The target is nitrite reductase from Brevibacillus.

Target sequence: MGEFTKTITIGQVEEFPVQLGRVVQVGEERICVFRLLDGSMYALEDKSPYRGGPISEGIVSGKYVYDPLYDWKICLESGQVQEPDTGQVKIYQLQVIGDIVTVNME

Starting minibinder: QNLSPSERVEIEAELEELAEELIAPLQKFAEIDAMYNRNPGALTREVRRERRKALRAVVKLKRQIVKLLQ

Co-folded model of the target and the binder:
Amino acid sequence: MGEFTKTITIGQVEEFPVQLGRVVQVGEERICVFRLLDGSMYALEDKSPYRGGPISEGIVSGKYVYDPLYDWKICLESGQVQEPDTGQVKIYQLQVIGDIVTVNME
Amino acid sequence: QNLSPSERVEIEAELEELAEELIAPLQKFAEIDAMYNRNPGALTREVRRERRKALRAVVKLKRQIVKLLQ
Repeated sequence: MGEFTKTITIGQVEEFPVQLGRVVQVGEERICVFRLLDGSMYALEDKSPYRGGPISEGIVSGKYVYDPLYDWKICLESGQVQEPDTGQVKIYQLQVIGDIVTVNME
Repeated sequence: QNLSPSERVEIEAELEELAEELIAPLQKFAEIDAMYNRNPGALTREVRRERRKALRAVVKLKRQIVKLLQ
């Protein structure tokens, strides 16, 4: 099970600005990566469930990001849209080893 | 990167102005976000429109700041 990983290096931690979303293109997937004030990092598809807005341009609050166009609140940990809205955003697992950030593509 | 002293002063002044412009919409957004966290049902259509307006103002200013820092 765990032996089947597509792991891609996407950069060093210092390349990801704190509290700002950064888009990384991996194959055909646009992945937005957030680096938070506490040092935690999260990766989600850069497409809001409502009309496809770029989540990377949204506003981070705690462990959530607000969609930049329609203010849907999305959990960075689970990808789940918070009530009163509904939806799910694909999340990607990140690993940080030393300075190196990798993303698991499944 | 290789900014002249006058270019650096101009960028710093613009960043300060943008930071000041962020205060009001950020405060409005945070106020409504706190209301929503306590009671999602309190997010009426009009209150949500106000949050969205504040959010878009912040997003616009954030984009300008990011551009200056590149």

All structures and outcomes here were computed, and none was measured.

## Round 1: D33Y/N37Y

The binder with D33Y/N37Y was a far weaker predicted hit than the starting design. On binder helix 1, D33 had hydrogen-bonded to target S61 and Y66 and formed a salt bridge with target K73, which N37 also hydrogen-bonded. The variant could not be placed reliably. Two bulky rings probably did not fit this compact polar network, though neither mutation can be blamed individually.

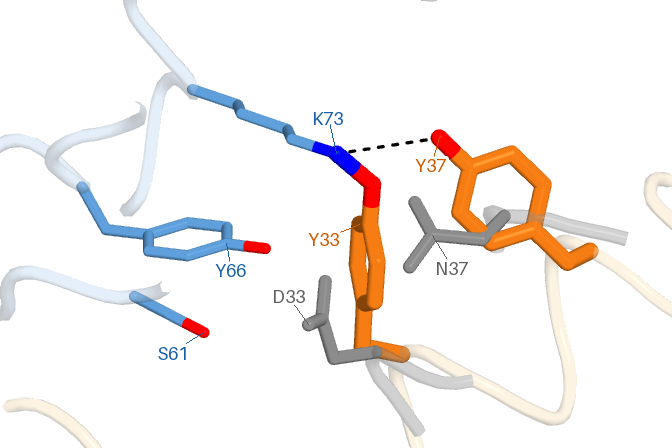
D33Y/N37Y near target S61, Y66 and K73, with old side chains in gray, new ones in orange and target residues in blue. These views use one predicted model apiece and draw its polar contacts as dashes; the discussion ignores those that don't recur across predictions.

## Round 2: F29Y

The F29Y variant's predicted binding fell far short of the working design, which was still the starting sequence. F29, on helix 1, had rested against target Y66. No trustworthy pose emerged, but burying an extra hydroxyl without a hydrogen-bond partner is one plausible cost.

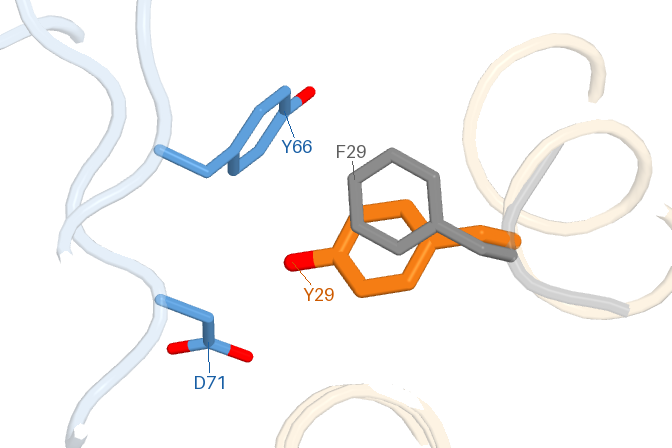
F29Y laid onto the earlier design's pose, with target Y66 and D71.

## Round 3: V66S

V66S left predicted binding about the same and was not kept. Neither valine nor serine at this helix 2 position made lasting contact with the target, which probably explains the indifference.

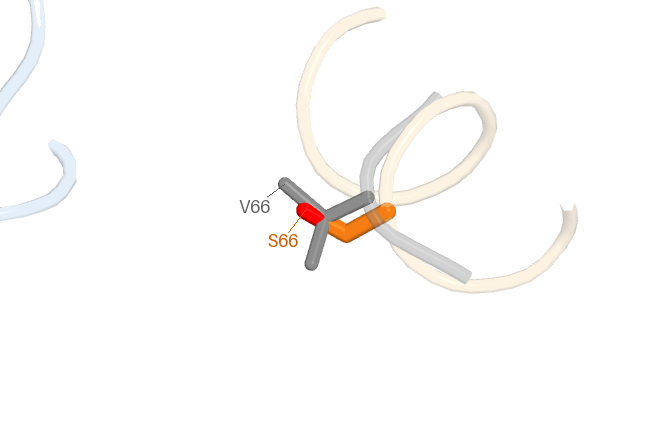
V66S with the old binder laid onto the new pose and no target residue close enough to draw.

## Round 4: R56Q

With R56Q, the binder was expected to bind about as well as the working design, and R56 stayed. This helix 2 arginine had hydrogen-bonded to the backbone of target L69, whereas glutamine only grazed target P68 and L69. That bond apparently contributed little.

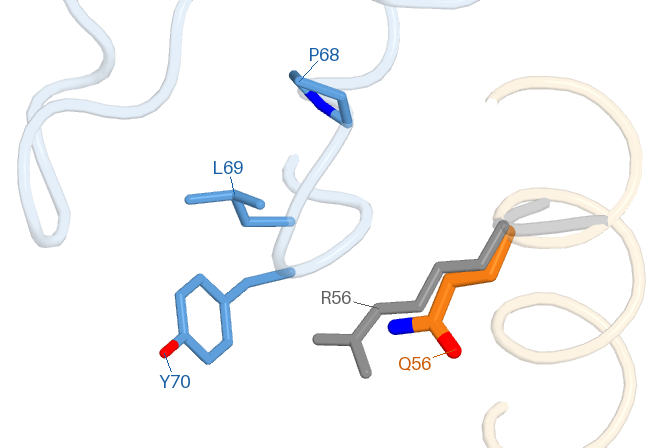
R56Q beside target P68, L69 and Y70.

## Round 5: R51I

The binder with R51I was a weaker predicted hit than the working design. From helix 2, R51 had leaned on target Y66 and held target D71 through both a salt bridge and a backbone hydrogen bond. The variant's placement was uncertain, but isoleucine can supply neither polar interaction, a likely reason for the drop.

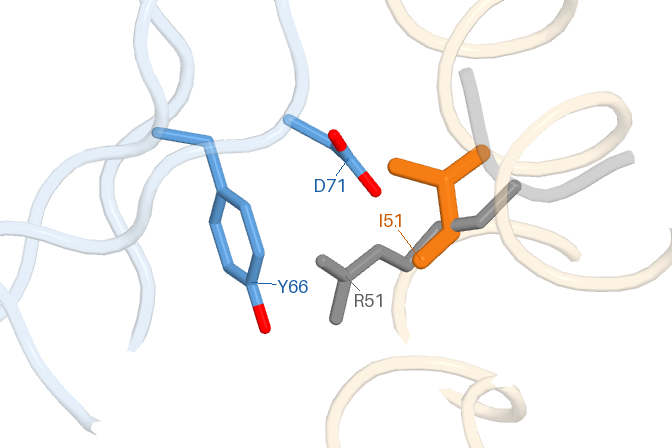
R51I beside target Y66 and D71.

## Round 6: L55I

The L55I variant's predicted binding outperformed the working design, and the mutation was carried forward. Both side chains sat on helix 2 against the same target residues, I59, Y66, P68 and D71, so the contacts do not explain the gain. Isoleucine branches closer to the backbone and may simply have matched this largely nonpolar patch better.

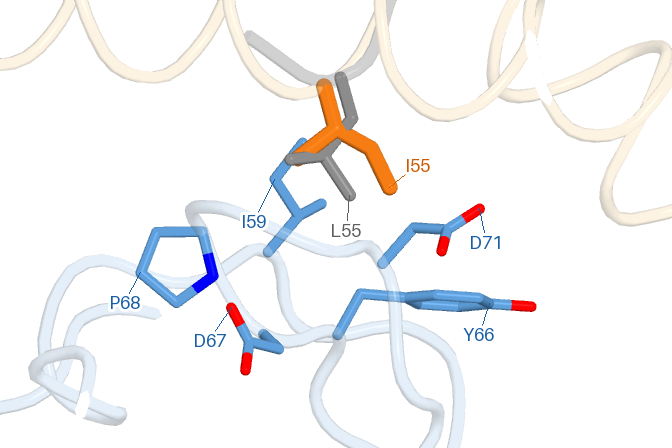
L55I among target I59, Y66, D67, P68 and D71.

## Round 7: F29Y

F29Y, now on the L55I background, made predicted binding far weaker. In this working design, F29 nestled against target I59, S61 and Y66, and tyrosine again left the complex without a dependable pose. Seeing this on two backgrounds suggests that the site had little tolerance for the hydroxyl.

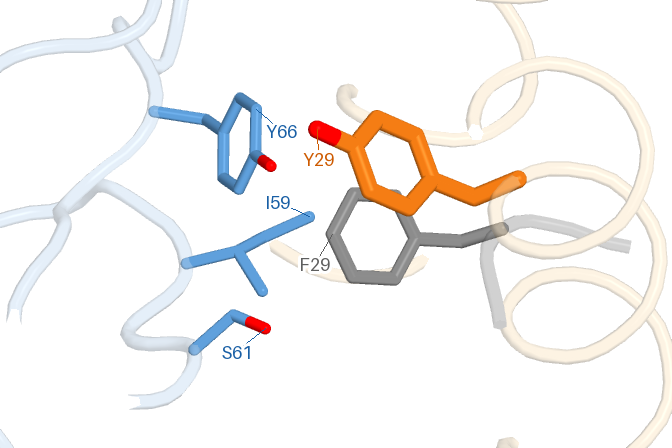
F29Y beside target I59, S61 and Y66.

## Round 8: R48Y

With R48Y, the binder was predicted to bind far worse than the working design. R48, on helix 2, had formed salt bridges with both D71 and D85 of the target. The variant could not be confidently positioned, plausibly because a neutral ring cannot balance two carboxylates as arginine's positive, forked tip can.

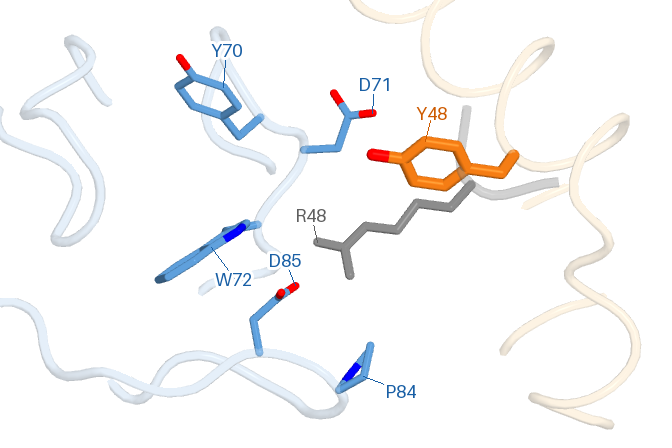
R48Y among target Y70, D71, W72, P84 and D85.

## Round 9: D33T/R48K

The binder with D33T/R48K was a far weaker predicted hit than the working design and had no reliable pose. Threonine lacks the charge and reach with which D33 had engaged target S61, Y66 and K73. Lysine keeps the charge of R48 but offers fewer hydrogen-bonding options for spanning target D71 and D85. Either change, or both, could have been responsible.

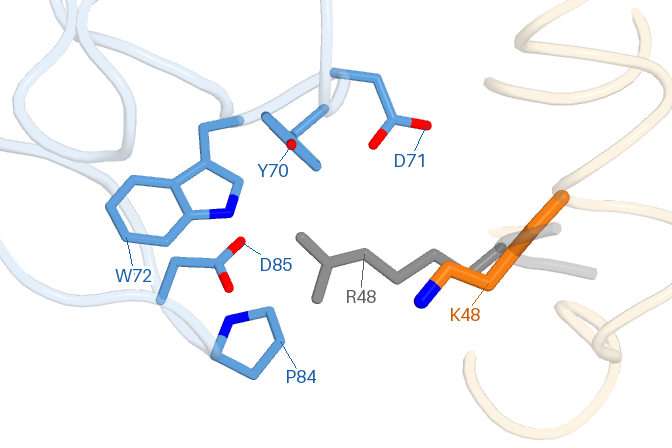
R48K among target Y70, D71, W72, P84 and D85.

## Round 10: F29V/R51Y

The F29V/R51Y variant's modelled binding underperformed the working design by a wide margin, with no convincing placement. Both original residues had touched target Y66. Valine probably underfilled the space left by F29, while tyrosine could not replace the salt bridge from R51 to target D71. Their separate effects are unknown.

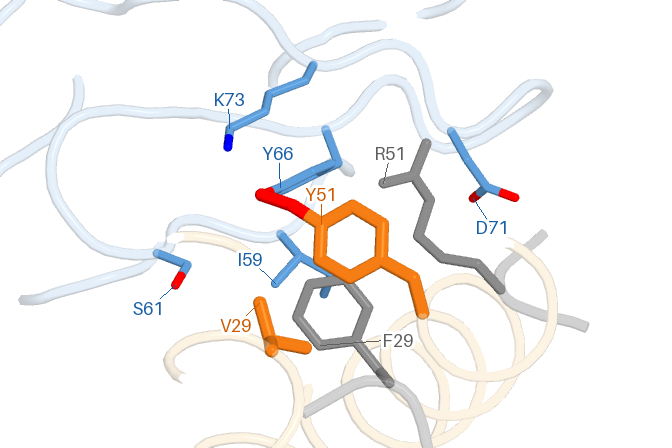
F29V/R51Y near target I59, S61, Y66, D71 and K73.

## Round 11: L43P/V59R

L43P/V59R made predicted binding far weaker and left the pose unresolved. L43, in the binder's loop, had only brushed target P84, while V59 on helix 2 had rested on target P68. Proline might have distorted the loop, or a long, charged arginine might have crowded a small nonpolar contact.

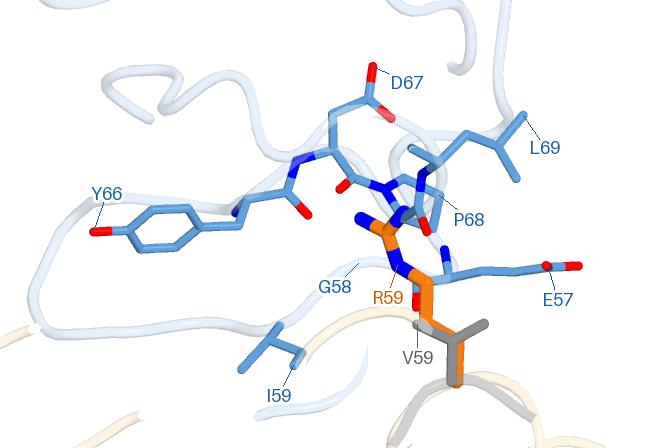
V59R laid onto the earlier design's pose, near target E57, I59, Y66 and P68.

## Round 12: F29W/L43A

With F29W/L43A, the binder was expected to bind far worse than the working design, and no credible pose was found. Tryptophan may have been too large for the space F29 filled beside target I59, S61 and Y66. However, alanine also trimmed the loop residue that skimmed target P84, so the cause is not isolated.

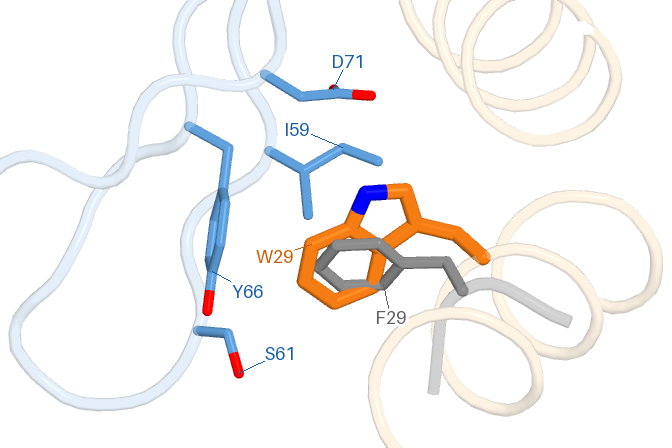
F29W beside target I59, S61, Y66 and D71.

## Round 13: Y36R

The binder with Y36R was a far weaker predicted hit than the working design. On helix 1, Y36 had lain against target K73 and hydrogen-bonded to the backbone of target E83. The variant had no trustworthy placement, but repulsion between the new arginine and target K73 is a reasonable guess.

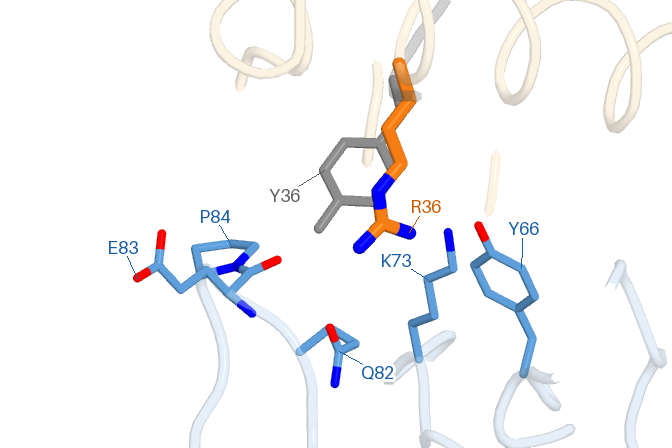
Y36R laid onto the earlier design's pose, with target Y66, K73, Q82, E83 and P84.

## Round 14: K62R

The K62R variant outperformed the working design in predicted binding, so K62R joined L55I. On helix 2, lysine had hydrogen-bonded to the backbone of target G58. Arginine instead lay against target L20, and binder R56 gained packing with target L69. The longer side chain and its flat tip may have helped this end of the helix settle onto the target.

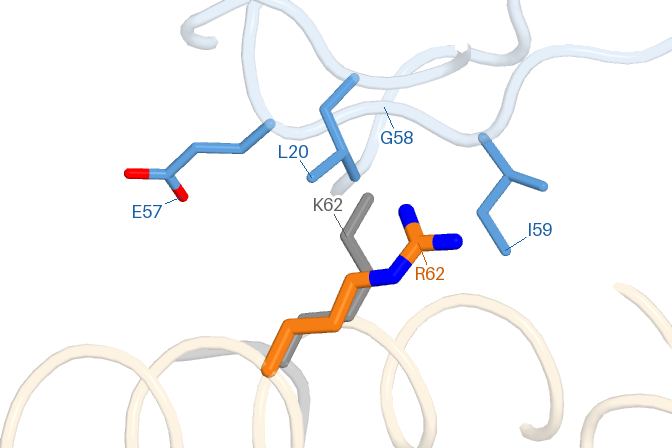
K62R near target L20, E57, G58 and I59.

## Round 15: Q27A/Y36V

Q27A/Y36V made predicted binding stronger, and both helix 1 mutations entered the working design. Position 27 had no persistent target contact before or after. Valine gave up the contacts of Y36 with target K73 and E83, and binder D33 lost its salt bridge to K73. Meanwhile, binder L43 settled onto target P84, and R52 gained a hydrogen bond to the backbone of target Y70.

A smaller residue at 36 may have let the binder reseat, or alanine may have stabilized the helix. Neither mutation can take sole credit, but the tyrosine was evidently dispensable here.

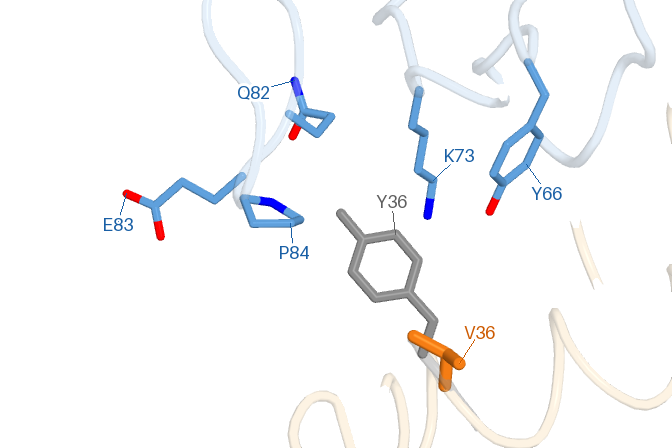
Y36V with target Y66, K73, Q82, E83 and P84.

## Round 16: L22A/D33A

With L22A/D33A, the binder was predicted to bind worse than the working design. A33 only grazed target Y66 and lost the hydrogen bonds to target S61 and Y66, although binder R51 gained one to the backbone of target D71. The lost bonds are the likelier cause, but position 22 on helix 1, which had no stable target contact either way, could have mattered for folding.

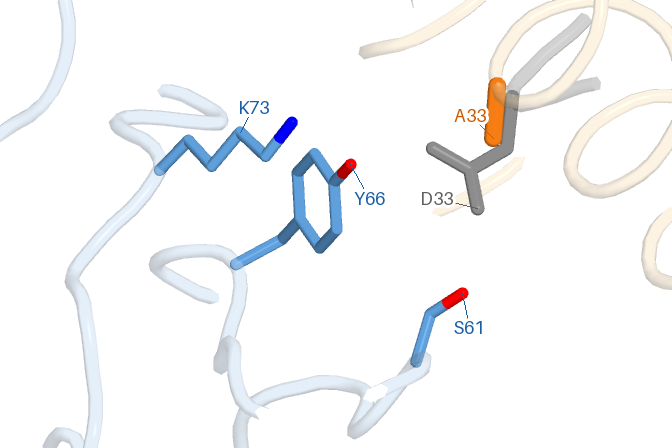
D33A beside target S61, Y66 and K73.

## Round 17: V59L

The binder with V59L was a far weaker predicted hit than the working design. Valine had fitted against target E57 and P68, whereas leucine touched target I59 and P68. Binder I55 lost its contact with that proline, while R62 gained hydrogen bonds to the backbone of target E57 and G58. The larger side chain probably disturbed neighboring packing more than those bonds could offset.

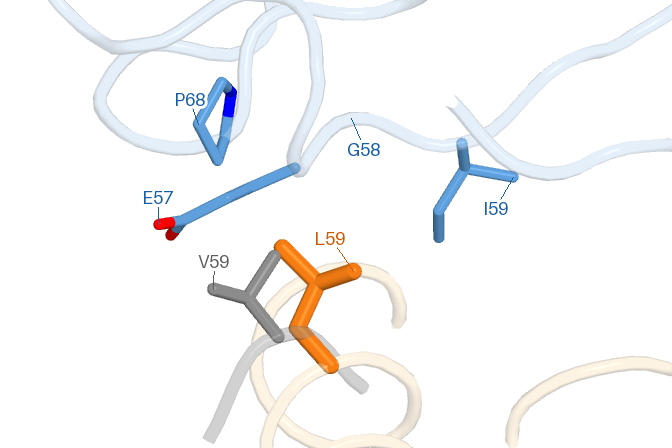
V59L among target E57, G58, I59 and P68.

## What the predictions favor

The best design carried Q27A/Y36V/L55I/K62R. It had a confidently modelled interface and was predicted to bind far better than the start.

Final sequence: QNLSPSERVEIEAELEELAEELIAPLAKFAEIDAMVNRNPGALTREVRRERRKAIRAVVKLRRQIVKLLQ

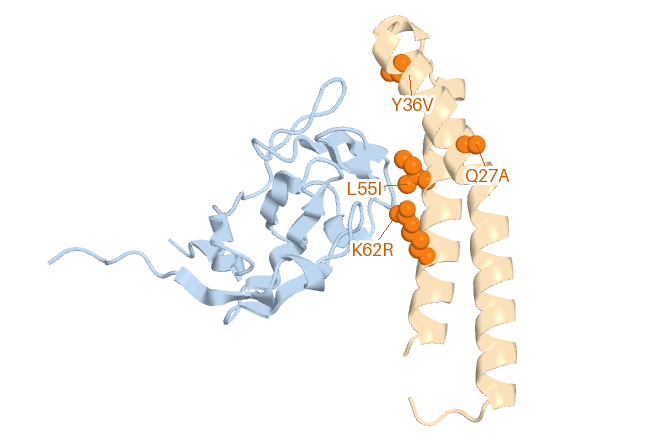
The final complex, with the target in pale blue, the binder in pale orange and the Q27A/Y36V/L55I/K62R side chains as orange spheres.

The predictions favor closely fitted nonpolar side chains over target I59, Y66 and P68: phenylalanine at binder position 29, isoleucine at 55 and valine at 59. Around that core, they favor aspartate at 33 to hydrogen-bond with target S61 and Y66, arginines at 48 and 51 for the acidic patch of target D71 and D85, and arginine at 62 to reach target L20. Binder R52 and R63 also formed salt bridges, though neither was varied.

The changes to avoid are a hydroxyl at 29, extra bulk at 59, loss of arginine at 48 or 51, arginine at 36 and, less certainly, replacing D33. Binder positions 56 and 66 tolerated the mutations tried, and valine at 36 was favored when paired with alanine at 27.